Fitting a helical minibinder to FlgN

How does a small protein grip a surface where oily side chains lie among charged and polar ones? It must shield the hydrophobic patches from water without stranding polar groups that need partners. That is the problem posed by this largely helical site on the flagellar protein FlgN from Eubacteriales.

The target sequence: MGLDLEQVMVLLQRRYNFLREIKRLTADLQDAVSREDSVSAGLILQMRADEMENIENCQELIWRMAEEGQRENEDIHRLMSGEFLSMAEGMSYEEDKILKLRKKTAALIKEIQDADKIVNKRAAGTKSFYK

The starting minibinder, 85 residues long: GELEDVNRRIRHAQSDHDTAQVRYVSHAQMRRLLVIAGPGGGYQEKLASLDAQRAAVGAKIEEVKAYLVELHAERREIKRRLAAQ

Predicted complex (target, then binder):
């Protein structure tokens, strides 16, 4: 039995979609913080946590596919690796689609991290406010 | 008067505490995101940076908490003095 590349693609697309939601929520968080609306900020942080749980569930399903056999295990480890992500193109049409989605996902994660830095831009350092 | 002043300082410190808590959780979530869905390595500097930022915010939280304890004690003393008049 070979690895079901369509199912891997479905799970990675679902993961990508949850990351899109985290990006939207991060923009909302920036707005809430800028208004000093800690109640809204707390709710938004909970919503981001819920999306992260959805992403973890996608990851768990992918890695359960790796338990189906030796070939599946080897292919999942390769397709999820940093080495695969660095390639210019996939080894087949189906693997190339997976590679492109992984590259889009890496770019999206960087966008989320950059947006979150704006939320926390006022790094006050380690100085005490109350001495 | 004294009571109004300490109440204002308590509100300000509480707001600072709430903002720092948001930042603390946000740093933890961004670290979690990289661990879960990062592109497979080379993140040690980013993770270390997030850990350092979270630790700094954590230290600020503890300072604000200590200050709030002091402010609440001051408020209790002010109320005690006013009740004795």

All structures and binding effects here are predicted by computation, not measured at the bench. Each candidate is made from and compared with the current lead, initially the starting design. Mutations are always in the binder, and in its first helix unless stated otherwise.

What happens with Q29E and A37I together? Prediction: predicted affinity falls. Binder Q29 hydrogen-bonds to target R48 and the backbone of L45. Glutamate forms a salt bridge with R48 but loses L45. The new isoleucine reaches target L19 and I109, while binder L33 and L34 lose contacts. Either mutation could be responsible, and neither is kept.

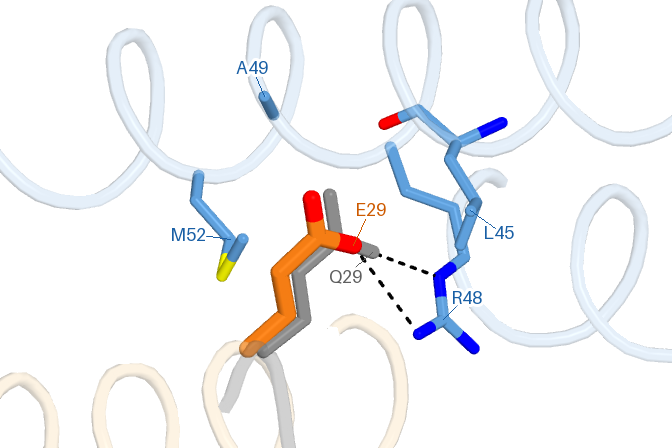
Q29E near target L45, R48 and M52, with the old side chain gray, the new one orange and target residues blue. Each close-up shows one of several predicted models, with close polar atoms joined by dashes; some don't hold up in repeat predictions, and the text doesn't count them.

How do V22Y and the loop mutation G38H fare? Prediction: predicted affinity is about the same, so the current lead stays. Where valine only grazes the target, tyrosine rests against its V33, S38, A41 and L45. Histidine finds no lasting partner. Contacts elsewhere come and go, and the broader footprint brings no evident gain.

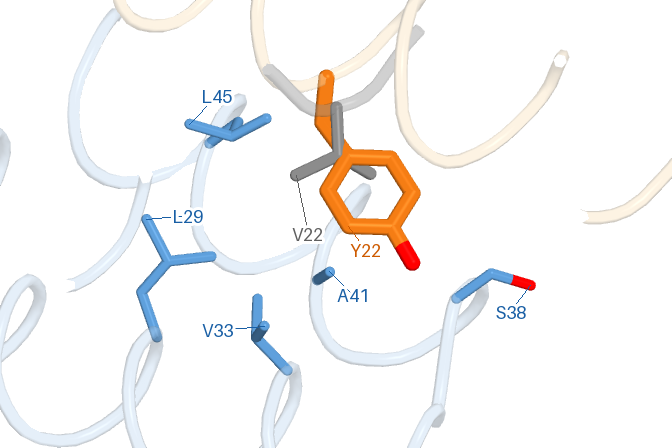
V22Y beside target V33, S38, A41 and L45.

Does moving a side-chain branch, as in L34I, matter? Prediction: predicted affinity hardly moves. Both isomers lie against target Q113, and although binder M30 loses that residue, either shape appears acceptable. Leucine stays.

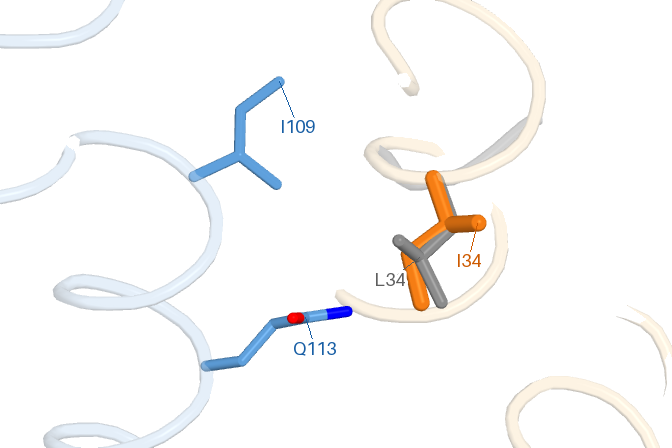
L34I with target I109 and Q113.

What does I36K do? Prediction: it is predicted to weaken binding and is dropped. Lysine retains contact with target E56 and the backbone hydrogen bond to Q59, but loses I55, and nearby binder residues lose contacts too. An opposite charge next to E56 apparently cannot replace isoleucine's hydrophobic fit.

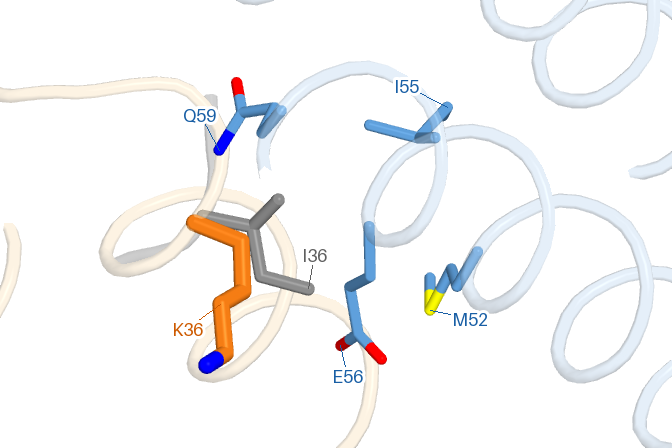
I36K among target M52, I55, E56 and Q59.

What about D16P with H27R? Prediction: predicted affinity is lower, and the pair is set aside. Proline touches target F129, where aspartate had no steady partner. Arginine keeps histidine's contact with target N120 and adds a salt bridge to D116. These gains do not explain the decline. Proline, lacking a backbone amide hydrogen, may disturb the helix, but its effect is not isolated.

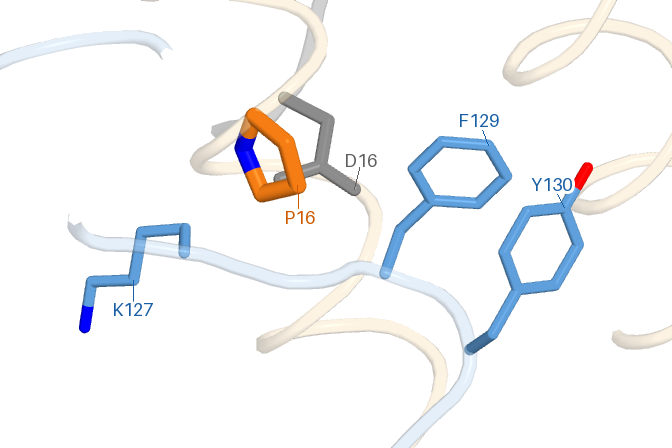
D16P near target K127, F129 and Y130.

Suppose the only mutation is Q29R? Prediction: predicted affinity falls sharply, so glutamine stays. No reliable bound arrangement emerges, leaving the new contacts unknown. Plausibly, a long positive side chain is repelled by target R48, with which glutamine forms a hydrogen bond.

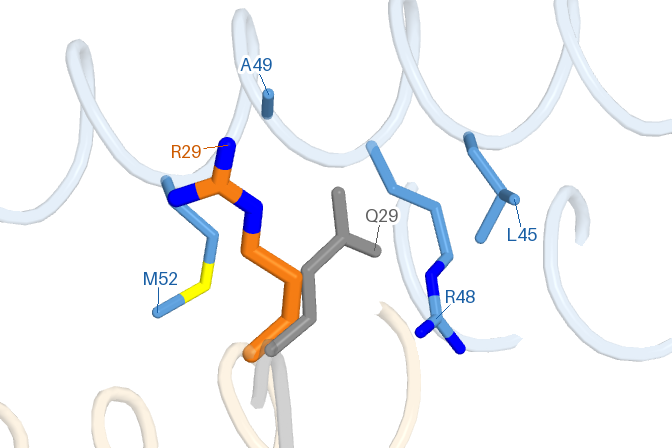
Q29R with target L45, R48, A49 and M52.

What follows from G38Y, in the loop? Prediction: predicted affinity is essentially unchanged. Glycine only brushes target I109, and tyrosine makes no stable contact. Binder A37 gains I109 while other neighbours lose contacts. The ring seems to have nothing to hold, and glycine remains.

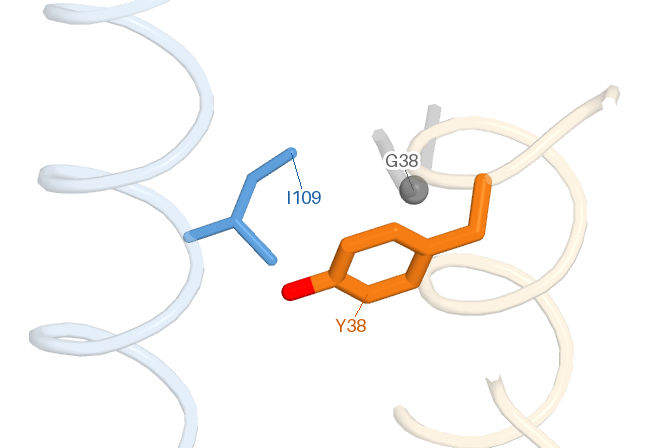
G38Y and target I109.

How does R32K compare? Prediction: predicted affinity holds about level. Like arginine, lysine lays its hydrocarbon stem against target M52 and pairs its charge with E56, which suggests that these shared features are what count. The current lead keeps arginine.

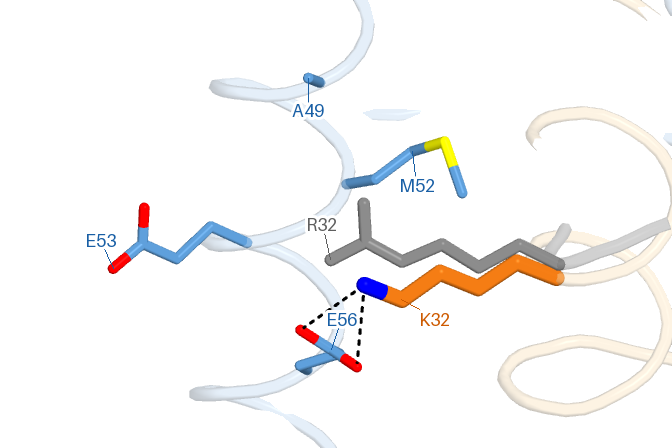
R32K near target M52, E53 and E56.

And R32E combined with L33H? Prediction: this candidate is predicted to diminish binding greatly and is discarded. It cannot be placed on the target with confidence. Glutamate would put a like charge near target E56, and histidine would bring polarity where leucine meets target L19 and I112. Either could be costly.

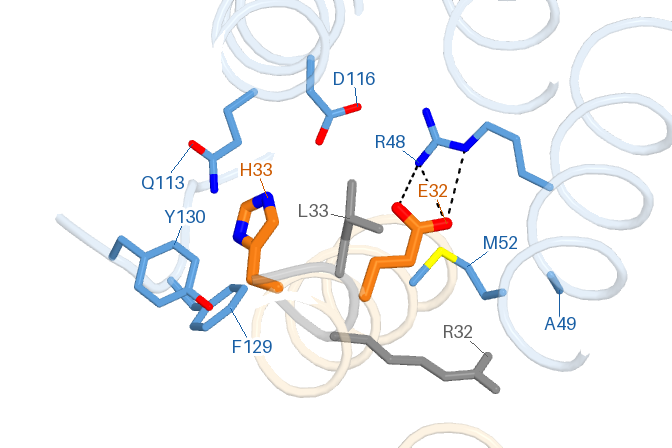
R32E and L33H, shown with target R48, M52, Q113 and D116.

What comes of Q29W with R32W? Prediction: predicted affinity decreases steeply, and neither is retained. Without a trustworthy model of the complex, we can only infer why. The bulky rings may crowd target M52 while sacrificing glutamine's hydrogen bonds and arginine's salt bridge.

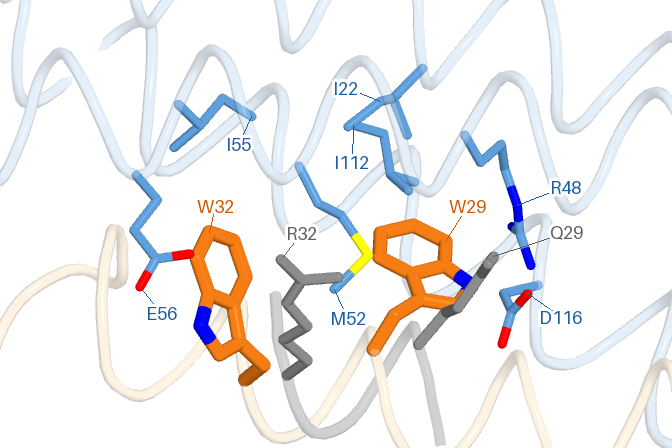
Q29W and R32W, shown with target R48, M52, I55 and E56.

What is the effect of S15R? Prediction: predicted affinity rises. Serine scarcely reaches E36, in a target loop, whereas the longer, positive arginine forms a salt bridge with it. That pairing is the likeliest cause, although contacts also shift farther along the helix. This candidate becomes the current lead.

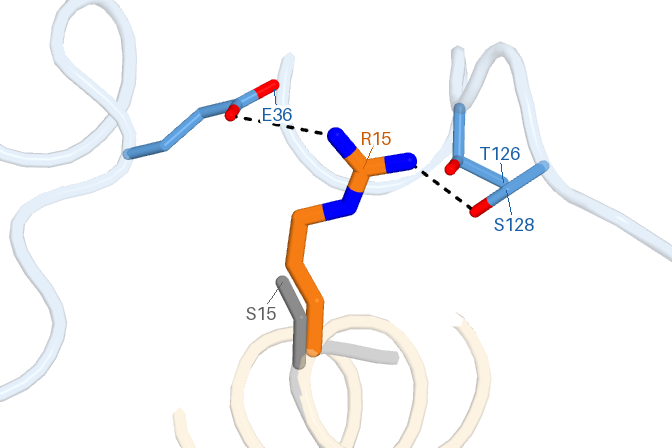
S15R near target E36, T126 and S128.

Where do H12N and H27T take us? Prediction: predicted affinity stays much the same, and both histidines remain. Asparagine hydrogen-bonds to the backbone of target K131, where histidine had no settled contact. Threonine preserves the hydrogen bond to target N120 but loses the packing against it. The effects may cancel, or both may be small.

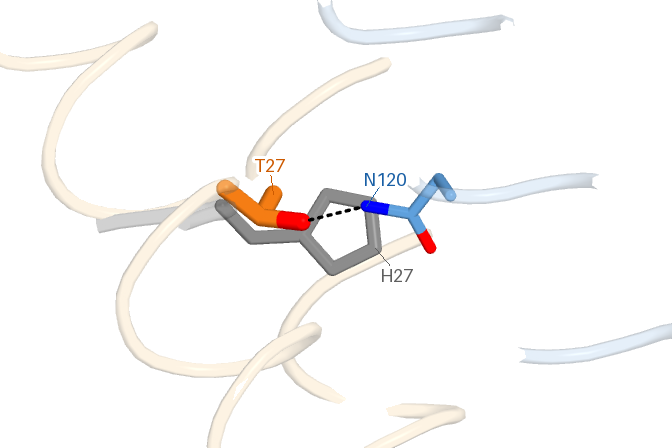
H27T beside target N120.

How about Q29Y with Y67D, the latter in the second helix? Prediction: the pair is predicted to weaken binding and is left behind. The new tyrosine contacts target I22, R48 and M52, replacing glutamine's hydrogen bonds with a bond to the R48 backbone. Position 67, previously unengaged, now touches and hydrogen-bonds to target Y130. Losing glutamine's polar fit would agree with the other results at position 29, though Y67D may contribute.

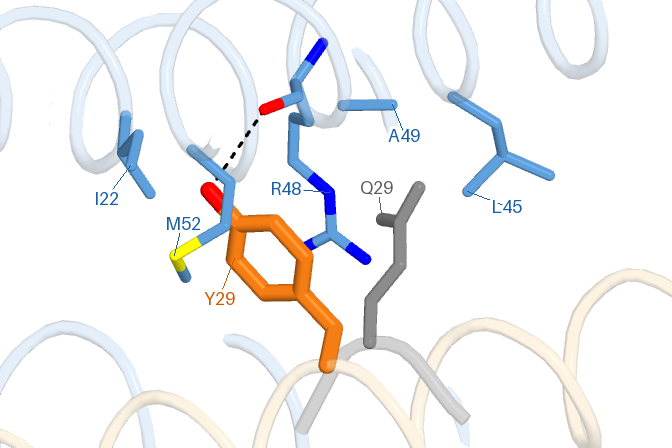
Q29Y among target I22, L45, R48 and M52.

What do D16Y and H27L do together? Prediction: predicted affinity increases. Aspartate only skims the target's terminal loop, while tyrosine lies against its K127 and F129. Binder H12 also settles onto that loop. Leucine keeps contact with target N120 but gives up the hydrogen bond. Better coverage of the loop is a reasonable explanation, although the mutations cannot be separated. Both join the current lead.

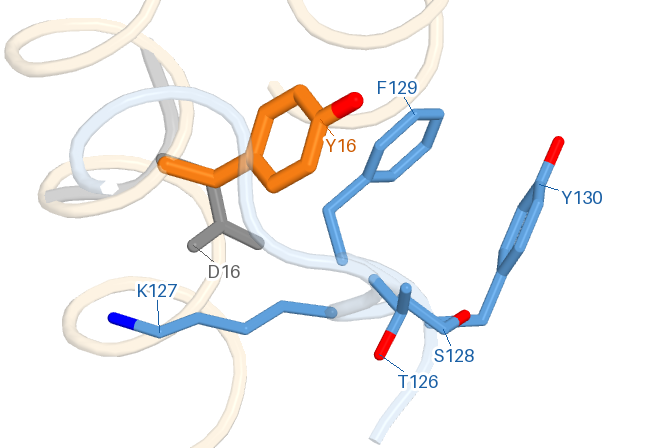
D16Y beside target residues T126 through Y130.

What if V22Y is paired with E63L, in the second helix? Prediction: predicted affinity is lower, so the current lead stands. Tyrosine adds target S38 to valine's contacts with A41 and L45, and leucine touches target F129 as glutamate did. However, binder R23 loses its packing against target N120, and binder I36 against target M52. Those losses may matter, but cannot be assigned to either mutation.

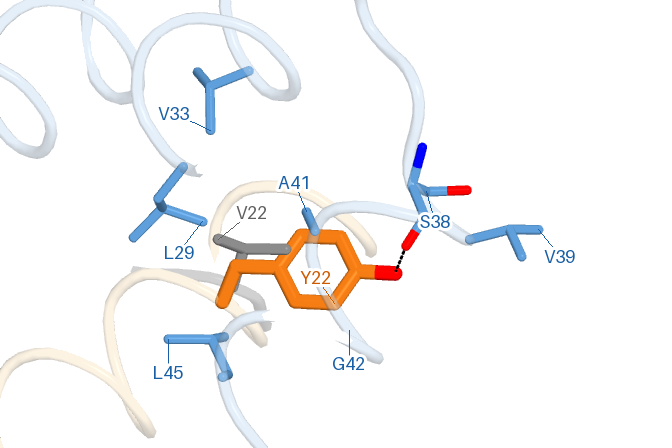
V22Y near target S38, A41, G42 and L45.

How does R8D with S26L turn out? Prediction: it is predicted to strengthen binding. Serine hydrogen-bonds to target R48 and D116, whereas leucine nestles among target L45, D116, V119 and N120. Aspartate rests against target K131, which arginine hardly reached. Burying more hydrophobic surface and removing a like charge near that lysine could each help. Both mutations are carried forward.

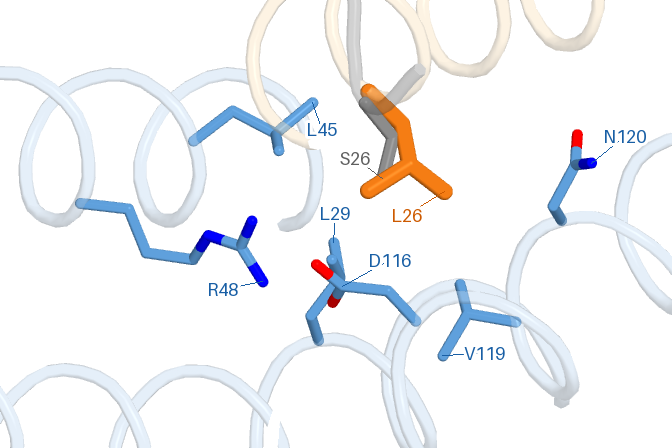
S26L among target L45, R48, D116, V119 and N120.

The best design overall carries R8D, S15R, D16Y, S26L and H27L. Its predicted affinity is far higher than that of the start, and its interface is modelled with confidence.

Its sequence: GELEDVNDRIRHAQRYHDTAQVRYVLLAQMRRLLVIAGPGGGYQEKLASLDAQRAAVGAKIEEVKAYLVELHAERREIKRRLAAQ

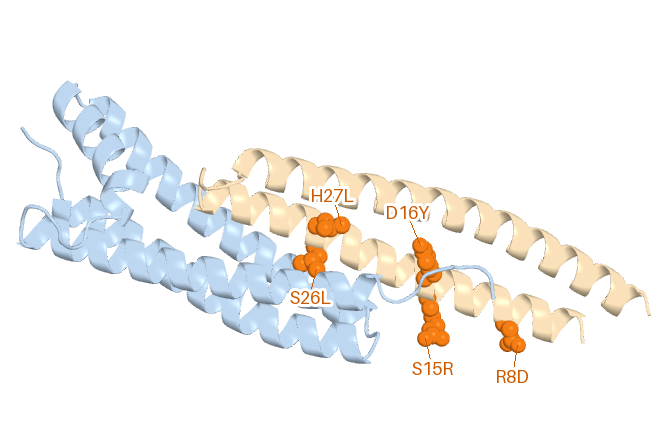
The final complex, with the target pale blue, the binder pale orange and side chains that differ from the start as orange spheres.

So what does this target want? The predictions favor a long helix that matches each patch in turn. At its centre, binder Q29 supplies neutral hydrogen bonding to target R48 and the L45 backbone, while arginine or lysine at position 32 pairs with target E56. Hydrophobic side chains flank them: binder V25 and L26 cover target L45, binder L33 meets target I109 and I112, and binder I36 meets target M52 and I55.

Earlier in the helix, the predictions favor arginine at position 15, reaching target E36. Binder D8, H12 and aromatic Y16 engage the target's terminal loop, with E63, V64 and Y67 of the binder's second helix gathering around target F129. Support for binder D8, Y16, L26 and L27 comes only from paired mutations, while positions 34 and 38 appear tolerant of the changes tried.

The predictions argue against replacing binder Q29 or putting lysine at 36. Less certainly, since these come in pairs, they disfavor proline at 16, an acid or bulky ring at 32, and a polar residue at 33. Extra contacts alone do not ensure higher predicted affinity, so look for side chains that engage more of the target while preserving the central polar pairings and the hydrophobic contacts around them.